Reading an acidic loop: heavy-chain and light-chain mutations at a helical repeat surface

The residue to notice first at this site is an aspartate, sitting in a short loop between two helices of the target. It carries a negative charge, and the starting antibody surrounds it with positive ones. The target is a tetratricopeptide repeat protein from Alphaproteobacteria, and the binder is an antibody Fv, a heavy and a light variable domain. The structures and the binding outcomes here are all computer predictions; nothing was measured in a laboratory.

Target sequence: MSKIAGCHKVILAIILATTLGWTAEARADQTDPRLDQLFFQLQDVDEPRQARAIEQLIWGVWLESKSPTLELLMGRVGNAMGQQKFGEALELLHSVVAIAPNYAEGWNKRATVYFLLGQYEDSVADVERTLDLEPRHFGALSGLGLIYMRLRKEAAALDAFERALIVNPHLGQAKAAVKRLRPAVKGKNI

Starting design: VH: QVQLVQSGAEVKKPGASVKVSCKASGYTFTRYIMHWVRQAPGQGLEWMGNIGRNAGLKNYAEKFKNRVTMTRDTSISTAYMELSRLRSDDTAVYYCARLKRSKGENYWGQGTLVTVSS VL: DIVMTQSPLSLPVTPGEPASISCRSSQNLDNELLEPGLEWYLQKPGQSPQLLIYKVSKRASGVPDRFSGSGSGTDFTLKISRVEAEDVGVYYCFQSHLLPNTFGQGTKVEIK

Predicted structure:
């Protein structure tokens, strides 16, 4: 019985996998099971070069999409941001998040553009959506820390940078920020 | 220099929980991950899971995922593994281990025998 | 899960002779960007396990050079060039390539 069901399950699994594969294009990004091991390898290493290599792999997985439409749009976002055409990048990113609301890196890129434009409230909202989809997104957590520093909210900034360091202990900027912020915040609580 | 000292042997009834401690010394506790491995009598080693440099990242083998909790207390340099709803086949020696694959370093606790008797 | 299969499971040896233990993984462990996560442990009678080999072929500190590891892909080998009485115990391969990390079943090495 289980052997016959196993063969039938293989056929159904192939069909379900291709169907779920299309809906799992949001999974091919922050939902990719490779990320679990990569984040743990990030915890294991000490060498900055090794840590940077693992970070690059994580960023690569986050950027992946099995959608040609998303890949085209994200390529154009990259070009617009590289030319500092942040208004154009923002319009493209409105389309990205509308088409793929479960694609965490789309929200993170839009948060980045909002931050560069000084639209901090909109940036925070998009960081929150990024973190709903990928709680381990150390880019978004670091960005949140920077936003709160711009808003002069030191306790919130410290929290964001400390959360980033939980998932990625190799973030030099976050380490420096925590070192500077912790005495000011913790000293006020004494 | 590096030492991992585990709590003493325990005898438990089926359905109970056990919490094994692993006190670390001789190194900066918060710079290393901790692994938990068990070995039933006469059987091989079985990886149970690991916990990151702080309590923020944890990975459990599927077999234990719903029954195991790994924690650490950085103020006393101690890692913990708690296994709930114990069964007789949970009788084993439980090890904590500081495994550093990037450098080929390893340190193991002495093991904690947990006996689950029906 | 990656299943690690060791062969043989029992290996009686004569001191002074070579010994060889095979470990096969259910998935390819090669990684172009990261070093391979394949290790060998020895558990001597009554002791905690100890690392012998990491990254397929690198000896851990203090491990005699009679121990060597090799392999790639799905097939890995531990060799002892000249077995000594102190080498008795159970040898385990271990993969740290993917989560969950997994051990092989163990190979008991004992003197004939």
């Amino acid at each position: 019985m289980s052997k016959i069901a196993g063969c039938h399950k293989v056929i159904l699994a192939i069909i379900l996998a291709t169907t779920l594969g299309w809906t799992a294009e949001a999974r091919a990004d922050q939902t990719d099971p490779r990320l679990d091991q990569l984040f743990f390898q990030l915890q294991d290493v000490d060498e900055p070069r090794q840590a940077r290599a693992i970070e690059q792999l994580i960023w690569g997985v986050w950027l992946e999409s099995k959608s040609p439409t998303l890949e085209l749009l994200m390529g154009r976002v990259g070009n617009a941001m590289g030319q500092q055409k942040f208004g154009e990048a923002l319009e493209l990113l409105h389309s990205v998040v509308a088409i793929a609301p479960n694609y965490a890196e789309g929200w993170n890129k839009r948060a980045t553009v909002y931050f560069l434009l000084g639209q901090y409230e909109d940036s925070v909202a998009d960081v929150e959506r990024t973190l709903d989809l990928e709680p381990r997104h150390f880019g978004a957590l670091s960005g949140l820390g920077l936003i709160y520093m711009r808003l002069r909210k030191e306790a919130a900034a410290l929290d964001a940078f400390e959360r980033a360091l939980i998932v990625n202990p190799h973030l030099g900027q976050a380490k420096a920020a925590v070192k500077r912020l912790r005495p000011a915040v913790k000293g006020k609580n004494i | 220099q590096v030492q991992l000292v585990q709590s003493g042997a325990e005898v438990k009834k089926p359905g109970a929980s056990v919490k094994v401690s692993c006190k670390a010394s001789g190194y900066t506790f918060t710079r290393y991950i901790m692994h938990w491995v068990r070995q039933a009598p006469g059987q091989g080693l079985e990886w149970m899971g690991n916990i990151g440099r702080n309590a923020g990242l944890k990975n459990y083998a599927e077999k234990f995922k719903n029954r195991v909790t790994m924690t650490r207390d950085t103020s006393i340099s101690t890692a913990y593994m708690e296994l709930s709803r114990l069964r007789s086949d949970d009788t084993a020696v439980y090890y904590c281990a500081r495994l550093k694959r990037s450098k080929g370093e390893n340190y193991w606790g002495q093991g904690t025998l947990v006996t689950v008797s029906s | 899960d990656i299943v690690m299969t060791q062969s043989p499971l029992s290996l009686p040896v004569t001191p002074g002779e070579p010994a060889s233990i095979s470990c096969r993984s259910s998935q390819n462990l090669d990684n172009e960007l990261l070093e391979p996560g394949l290790e060998w442990y020895l558990q001597k009678p009554g002791q905690s396990p100890q690392l012998l080999i990491y990254k397929v072929s690198k000896r851990a500190s203090g491990v005699p050079d009679r121990f060597s590891g090799s392999g790639s892909g799905t097939d890995f080998t531990l060799k002892i060039s000249r077995v000594e009485a102190e080498d008795v115990g159970v040898y385990y391969c271990f993969q740290s390539h993917l989560l969950p990390n997994t051990f092989g079943q163990g190979t008991k090495v004992e003197i004939k």

Residues are numbered sequentially along each chain shown, not by an antibody scheme. Binder residues carry the prefix H: or L:, and target residues carry none.

The aspartate is D46. In the starting model H:R53, H:K100 and H:K103 all form salt bridges with it. Just before it, D44 and V45 are held by the third heavy-chain loop, CDR-H3. Beside this charged patch the surface turns greasier: H:I33, H:N50 and H:N59 rest on F40, while H:L57 reaches across Q43 to R136 and V167. The light chain covers the other side, with L:L33 and L:L34 against L57 and L:S96 and L:L99 near Q37. Each design below mutates the incumbent, the best design so far, and it is worth guessing each result before reading on.

The first design is H:R53->T/H:L57->M, both in CDR-H2. H:R53 bonds to Q43 through its backbone, and its side chain reaches the backbone of Q43 and V45, packs on Q43 and P169, and pairs with D46. H:L57 packs on Q43, R136 and V167. H:R53->T/H:L57->M: probably a much worse binder. The incumbent stays. The model finds no dependable docked arrangement, so there are no new contacts to read. Threonine is short and uncharged, so losing the partner for D46 may contribute, but the pair cannot be separated.

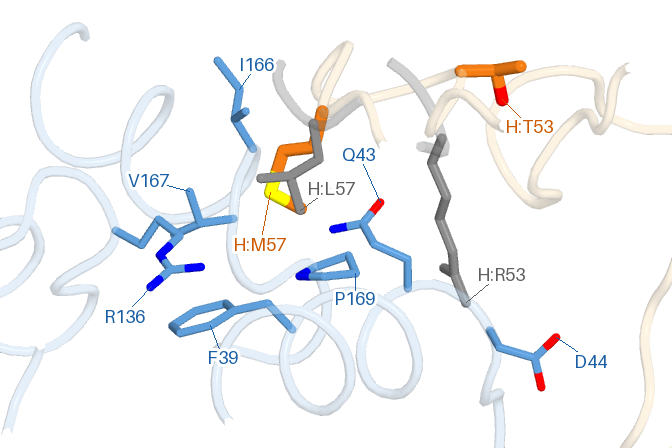
H:R53->T/H:L57->M laid onto the earlier design's pose, with old side chains gray, new ones orange and target residues blue, including Q43, D44, R136, V167 and P169. Here and below, any dashes link polar atoms that lie close in one sampled model; the text counts only contacts that most of the models share.

The next design is H:L57->F/H:K100->Y. The leucine has the contacts just described. H:K100, in CDR-H3, packs on D44, bonds to its backbone and forms a salt bridge with D46. Note: H:L57->F/H:K100->Y is expected to weaken the complex with the target severely, and the incumbent is kept. Again no reliable interface emerges. Tyrosine cannot supply lysine's positive charge beside two aspartates, a plausible part of the loss, though the phenylalanine may share the blame.

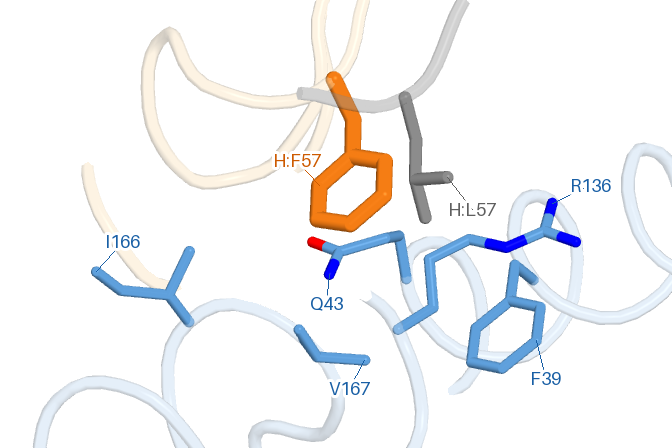
H:L57->F in CDR-H2, shown with F39, Q43, R136, I166 and V167.

Now H:G52->N/L:L98->T. H:G52 is in CDR-H2 and only grazes F40 and Q43; L:L98, in CDR-L3, lightly meets Q37. If H:G52->N/L:L98->T were made, binding of this binder to the target would probably be compromised, so the incumbent is unchanged. Both new residues still make only slight contact. Elsewhere H:H35 gains packing on F40 and the backbone of L:H97 bonds to Q37, but H:R53 loses its backbone bond to Q43 and H:L57 its packing there. Asparagine's added bulk may disturb the neighboring H:R53, though L:L98->T changes at the same time.

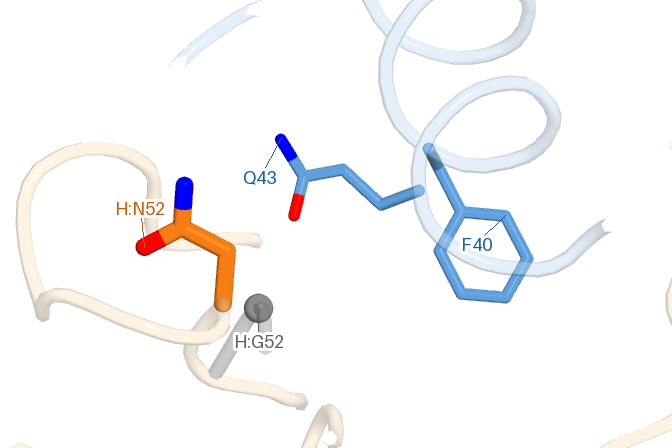
H:G52->N in CDR-H2, shown with F40 and Q43.

Three CDR-H2 positions change together in H:G52->V/H:R53->S/H:L57->V. The glycine has little contact, the arginine holds Q43, V45, P169 and D46, and the leucine covers Q43, R136 and V167. Relative to the incumbent, the triple mutation is predicted to make a far poorer binder, and it is not carried forward. No trustworthy pose is available. Serine removes the arginine's charge and valine is smaller than leucine, so lost contact is a reasonable guess, but no single mutation can be held responsible.

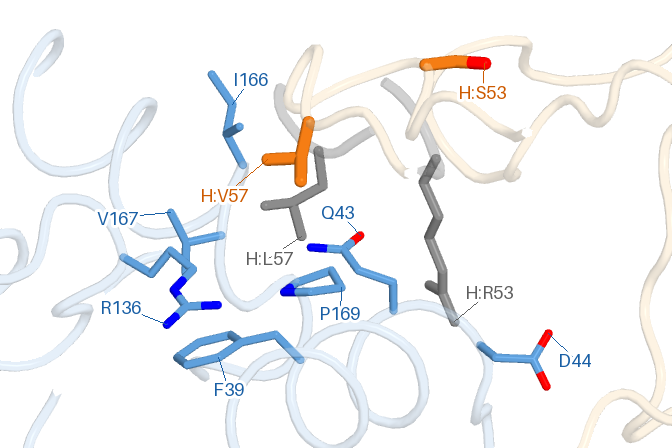
H:R53->S/H:L57->V in CDR-H2, shown with target residues including Q43, D44, R136, V167 and P169.

H:G52->R tests the glycine position alone. The incumbent's H:G52 lies close to F40 and Q43 without contributing much contact of its own. With H:G52->R in place, the binder is predicted to underperform the incumbent by a wide margin, so the glycine is retained. The model offers no settled placement for the arginine. A long, charged side chain probably does not fit where glycine has none.

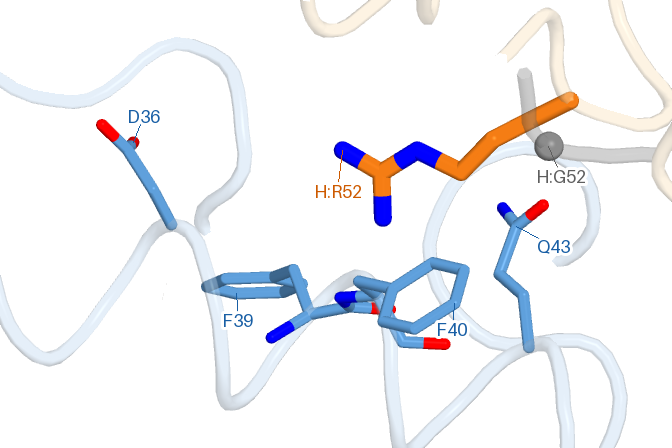
H:G52->R in CDR-H2, shown with D36, F39, F40 and Q43.

H:K100->R keeps the positive charge in CDR-H3. The lysine packs on D44, bonds to that residue's backbone and pairs with D46. H:K100->R: probably a worse binder, and the incumbent keeps its lysine. The arginine still bonds to the backbone of D44 and still forms the salt bridge, but its packing on D44 is gone, as is the backbone bond from neighboring H:R101 to D44. Charge alone seems insufficient here; arginine's larger end group may fit less well.

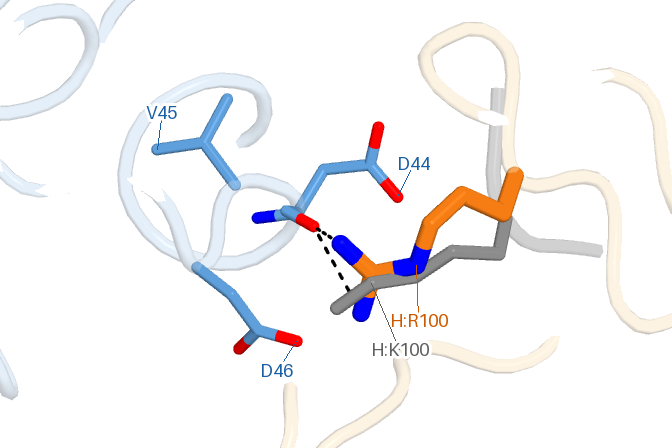
H:K100->R in CDR-H3, shown with D44, V45 and D46.

The light chain is next, with L:S96->F/L:L98->I in CDR-L3. L:S96 makes a backbone bond to Q37, and L:L98 lies lightly against the same residue. Note: L:S96->F/L:L98->I is expected to leave binding about unchanged, and the incumbent remains in place. The pose shifts. The phenylalanine packs on F40 instead of bonding to Q37, while the isoleucine still has only light contact. H:R101 gains a salt bridge with D44 and L:L33 a backbone bond to Q50, but H:N50 loses F40 and H:S102 its backbone bond to D44. New aromatic contact may roughly offset lost polar contact.

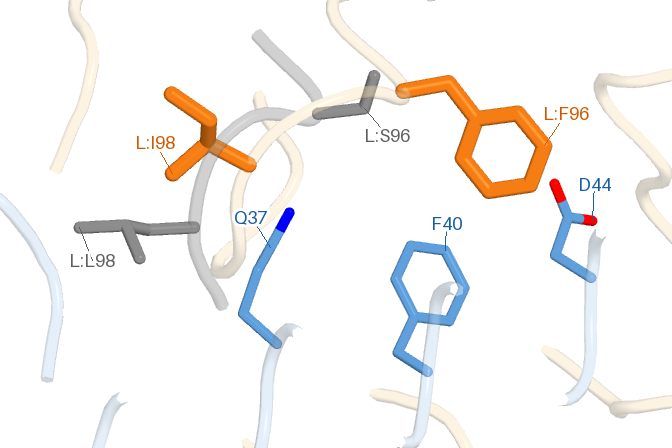
L:S96->F/L:L98->I in CDR-L3, shown with Q37, F40 and D44.

H:K100->W returns to the lysine that packs on D44, bonds to its backbone and pairs with D46. If H:K100->W were made, binding would probably be compromised; the incumbent stands. Tryptophan packs on both D44 and D46, yet the salt bridge and the side-chain bond disappear. The backbone bonds of H:R101 and H:S102 to D44 go too, although H:H35 now packs on F40. A large uncharged ring is likely a poor substitute for a positive charge beside two acids.

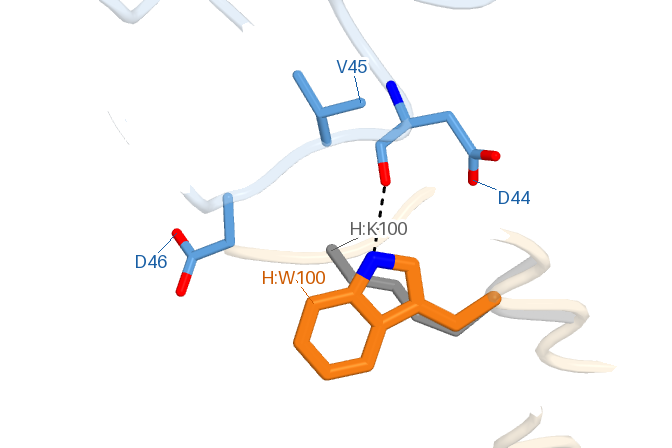
H:K100->W in CDR-H3, shown with D44, V45 and D46.

H:L57->Y isolates the leucine that spans Q43, R136 and V167. Relative to the incumbent, H:L57->Y is predicted to make a poorer binder, and it is dropped. The tyrosine keeps Q43 but loses R136 and V167. On the light chain, L:L34 leaves L57 for Q37 and L:L99 loses D36 and Q37, while H:H35 gains F40 and L:L33 gains R34. Tyrosine's larger, more polar side chain probably suits this spot less well than leucine.

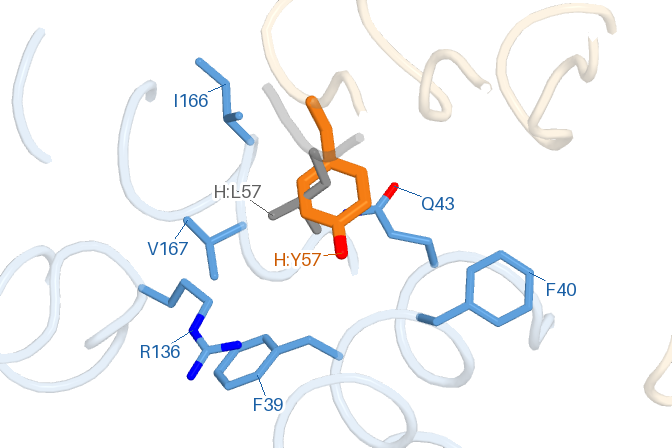
H:L57->Y in CDR-H2, shown with F39, F40, Q43, R136, I166 and V167.

In H:R53->I/L:L34->F, the arginine contacts Q43, V45, P169 and D46, and L:L34, in CDR-L1, packs on I54 and L57. With H:R53->I/L:L34->F in place, the binder is predicted to underperform the incumbent, which is left as it was. The isoleucine keeps the backbone bond to Q43 and packing on Q43 and P169, but has no salt bridge with D46 or side-chain bond to the target's backbone. The phenylalanine packs on Q50 and I54, and H:H35 gains F40. Lost charge is a likely factor, with the light-chain change still entangled.

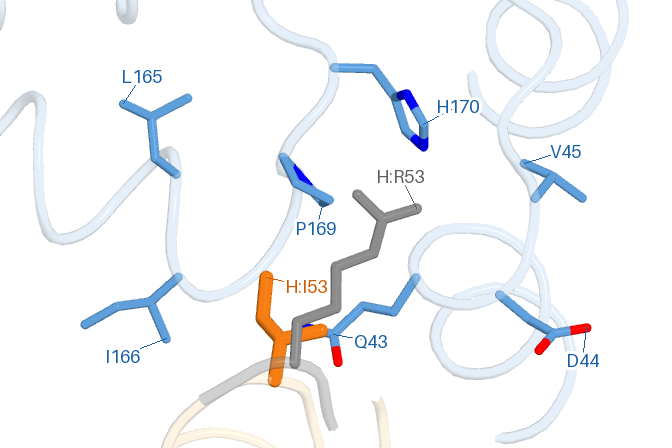
H:R53->I in CDR-H2, shown with target residues including Q43, V45, D46, I166 and P169.

H:G56->Y/L:S96->T pairs a CDR-H2 glycine that just reaches I166 with the CDR-L3 serine whose backbone bonds to Q37. H:G56->Y/L:S96->T: probably a better binder, and it becomes the incumbent. The tyrosine packs on I166 and V167, and the threonine preserves the backbone bond. L:L99 gains F40, while H:N54 loses its packing on I166. The new aromatic contact with two greasy residues may help, but the mutations were not tested apart.

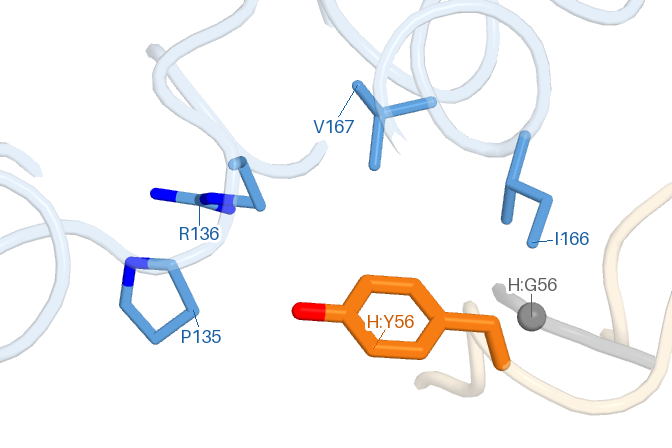
H:G56->Y in CDR-H2, shown with P135, R136, I166 and V167.

Building on that, H:R31->K/H:L99->M/L:L99->A changes three loops. H:R31, in CDR-H1, pairs with D46; H:L99, in CDR-H3, has slight contact with D44; L:L99, in CDR-L3, packs on D36, Q37 and F40. Note: this triple mutation is expected to strengthen the complex with the target, and it is carried forward. Yet H:K31 only skims Q43, H:M99 still has slight contact with D44, and L:A99 retains only light contact with D36 and Q37. H:K100 gains packing on D44, but the contacts do not clearly explain the gain.

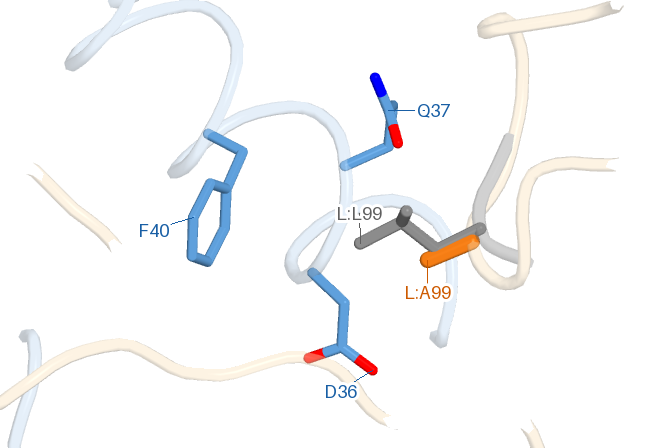
L:L99->A in CDR-L3, shown with D36, Q37 and F40.

H:R101->H changes a CDR-H3 residue whose backbone bonds to D44. If H:R101->H were made, binding would probably be improved, and the histidine joins the incumbent. It keeps the backbone bond and adds packing on D44. Its compact ring may rest against D44 more readily than arginine's long chain.

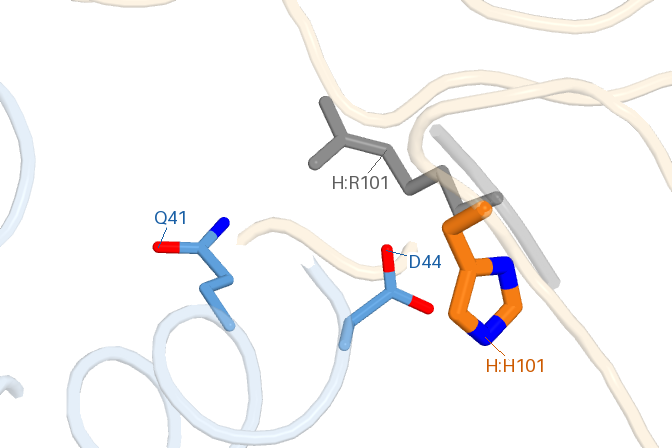
H:R101->H in CDR-H3, shown with Q41 and D44.

L:K58->R is in CDR-L2, where the lysine has no steady contact with the target. Relative to the incumbent, L:K58->R is predicted to make an equivalent binder, so the lysine stays. The arginine has no steady contact either, and both side chains are positively charged, which fits the flat result.

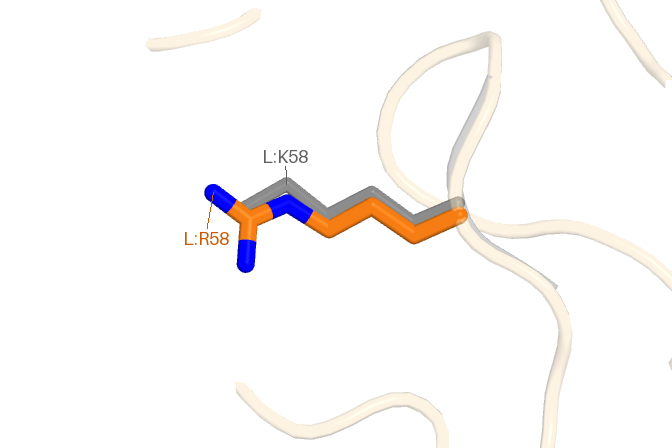
L:K58->R in CDR-L2, with no target residue close enough to be drawn.

The best design overall is therefore the one completed by H:R101->H, together with H:G56->Y/L:S96->T and H:R31->K/H:L99->M/L:L99->A. It is predicted to bind far better than the starting design.

Final design: VH: QVQLVQSGAEVKKPGASVKVSCKASGYTFTKYIMHWVRQAPGQGLEWMGNIGRNAYLKNYAEKFKNRVTMTRDTSISTAYMELSRLRSDDTAVYYCARMKHSKGENYWGQGTLVTVSS VL: DIVMTQSPLSLPVTPGEPASISCRSSQNLDNELLEPGLEWYLQKPGQSPQLLIYKVSKRASGVPDRFSGSGSGTDFTLKISRVEAEDVGVYYCFQTHLAPNTFGQGTKVEIK

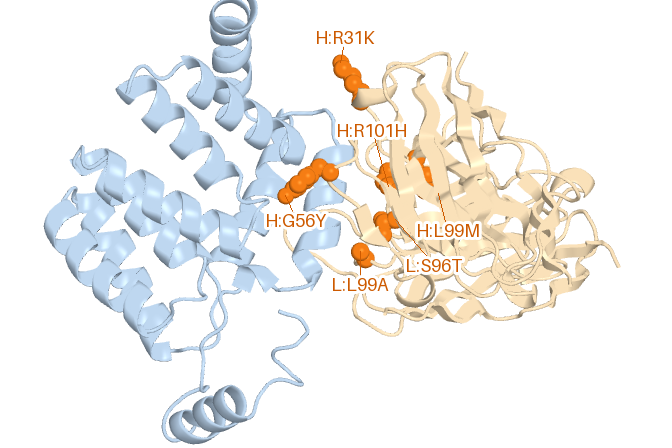
The whole final complex, with the target pale blue, the binder pale orange and the side chains that differ from the start as orange spheres.

What this target wants, as far as the predictions show, is positive charge held precisely around D44 and D46. They favor lysine at H:100: arginine and tryptophan each lose ground alone, and tyrosine does so in a pair. They also favor arginine at H:53, though its replacements always came with other mutations. Histidine at H:101 is supported on its own.

Beside the acids, the predictions favor leucine at H:57, where tyrosine alone is worse and the other replacements fail in company. Glycine suits H:52; arginine there is strongly disfavored, and asparagine and valine appear only in losing combinations. Tyrosine at H:56 offers good contact with I166 and V167, but shares its credit with L:T96. On the light chain, a backbone bond to Q37 from L:96 is compatible with the best design, though phenylalanine there, paired with L:I98, came out level. The smaller L:A99 belongs to a winning trio, so its own value is unknown.

H:I33, H:N50 and H:N59 on F40, and H:K103 with D46, are contacts worth preserving, but they were never mutated. The main things to avoid are removing positive charge near D46, adding bulk at H:52, and assuming that a larger side chain or a matching charge will be enough.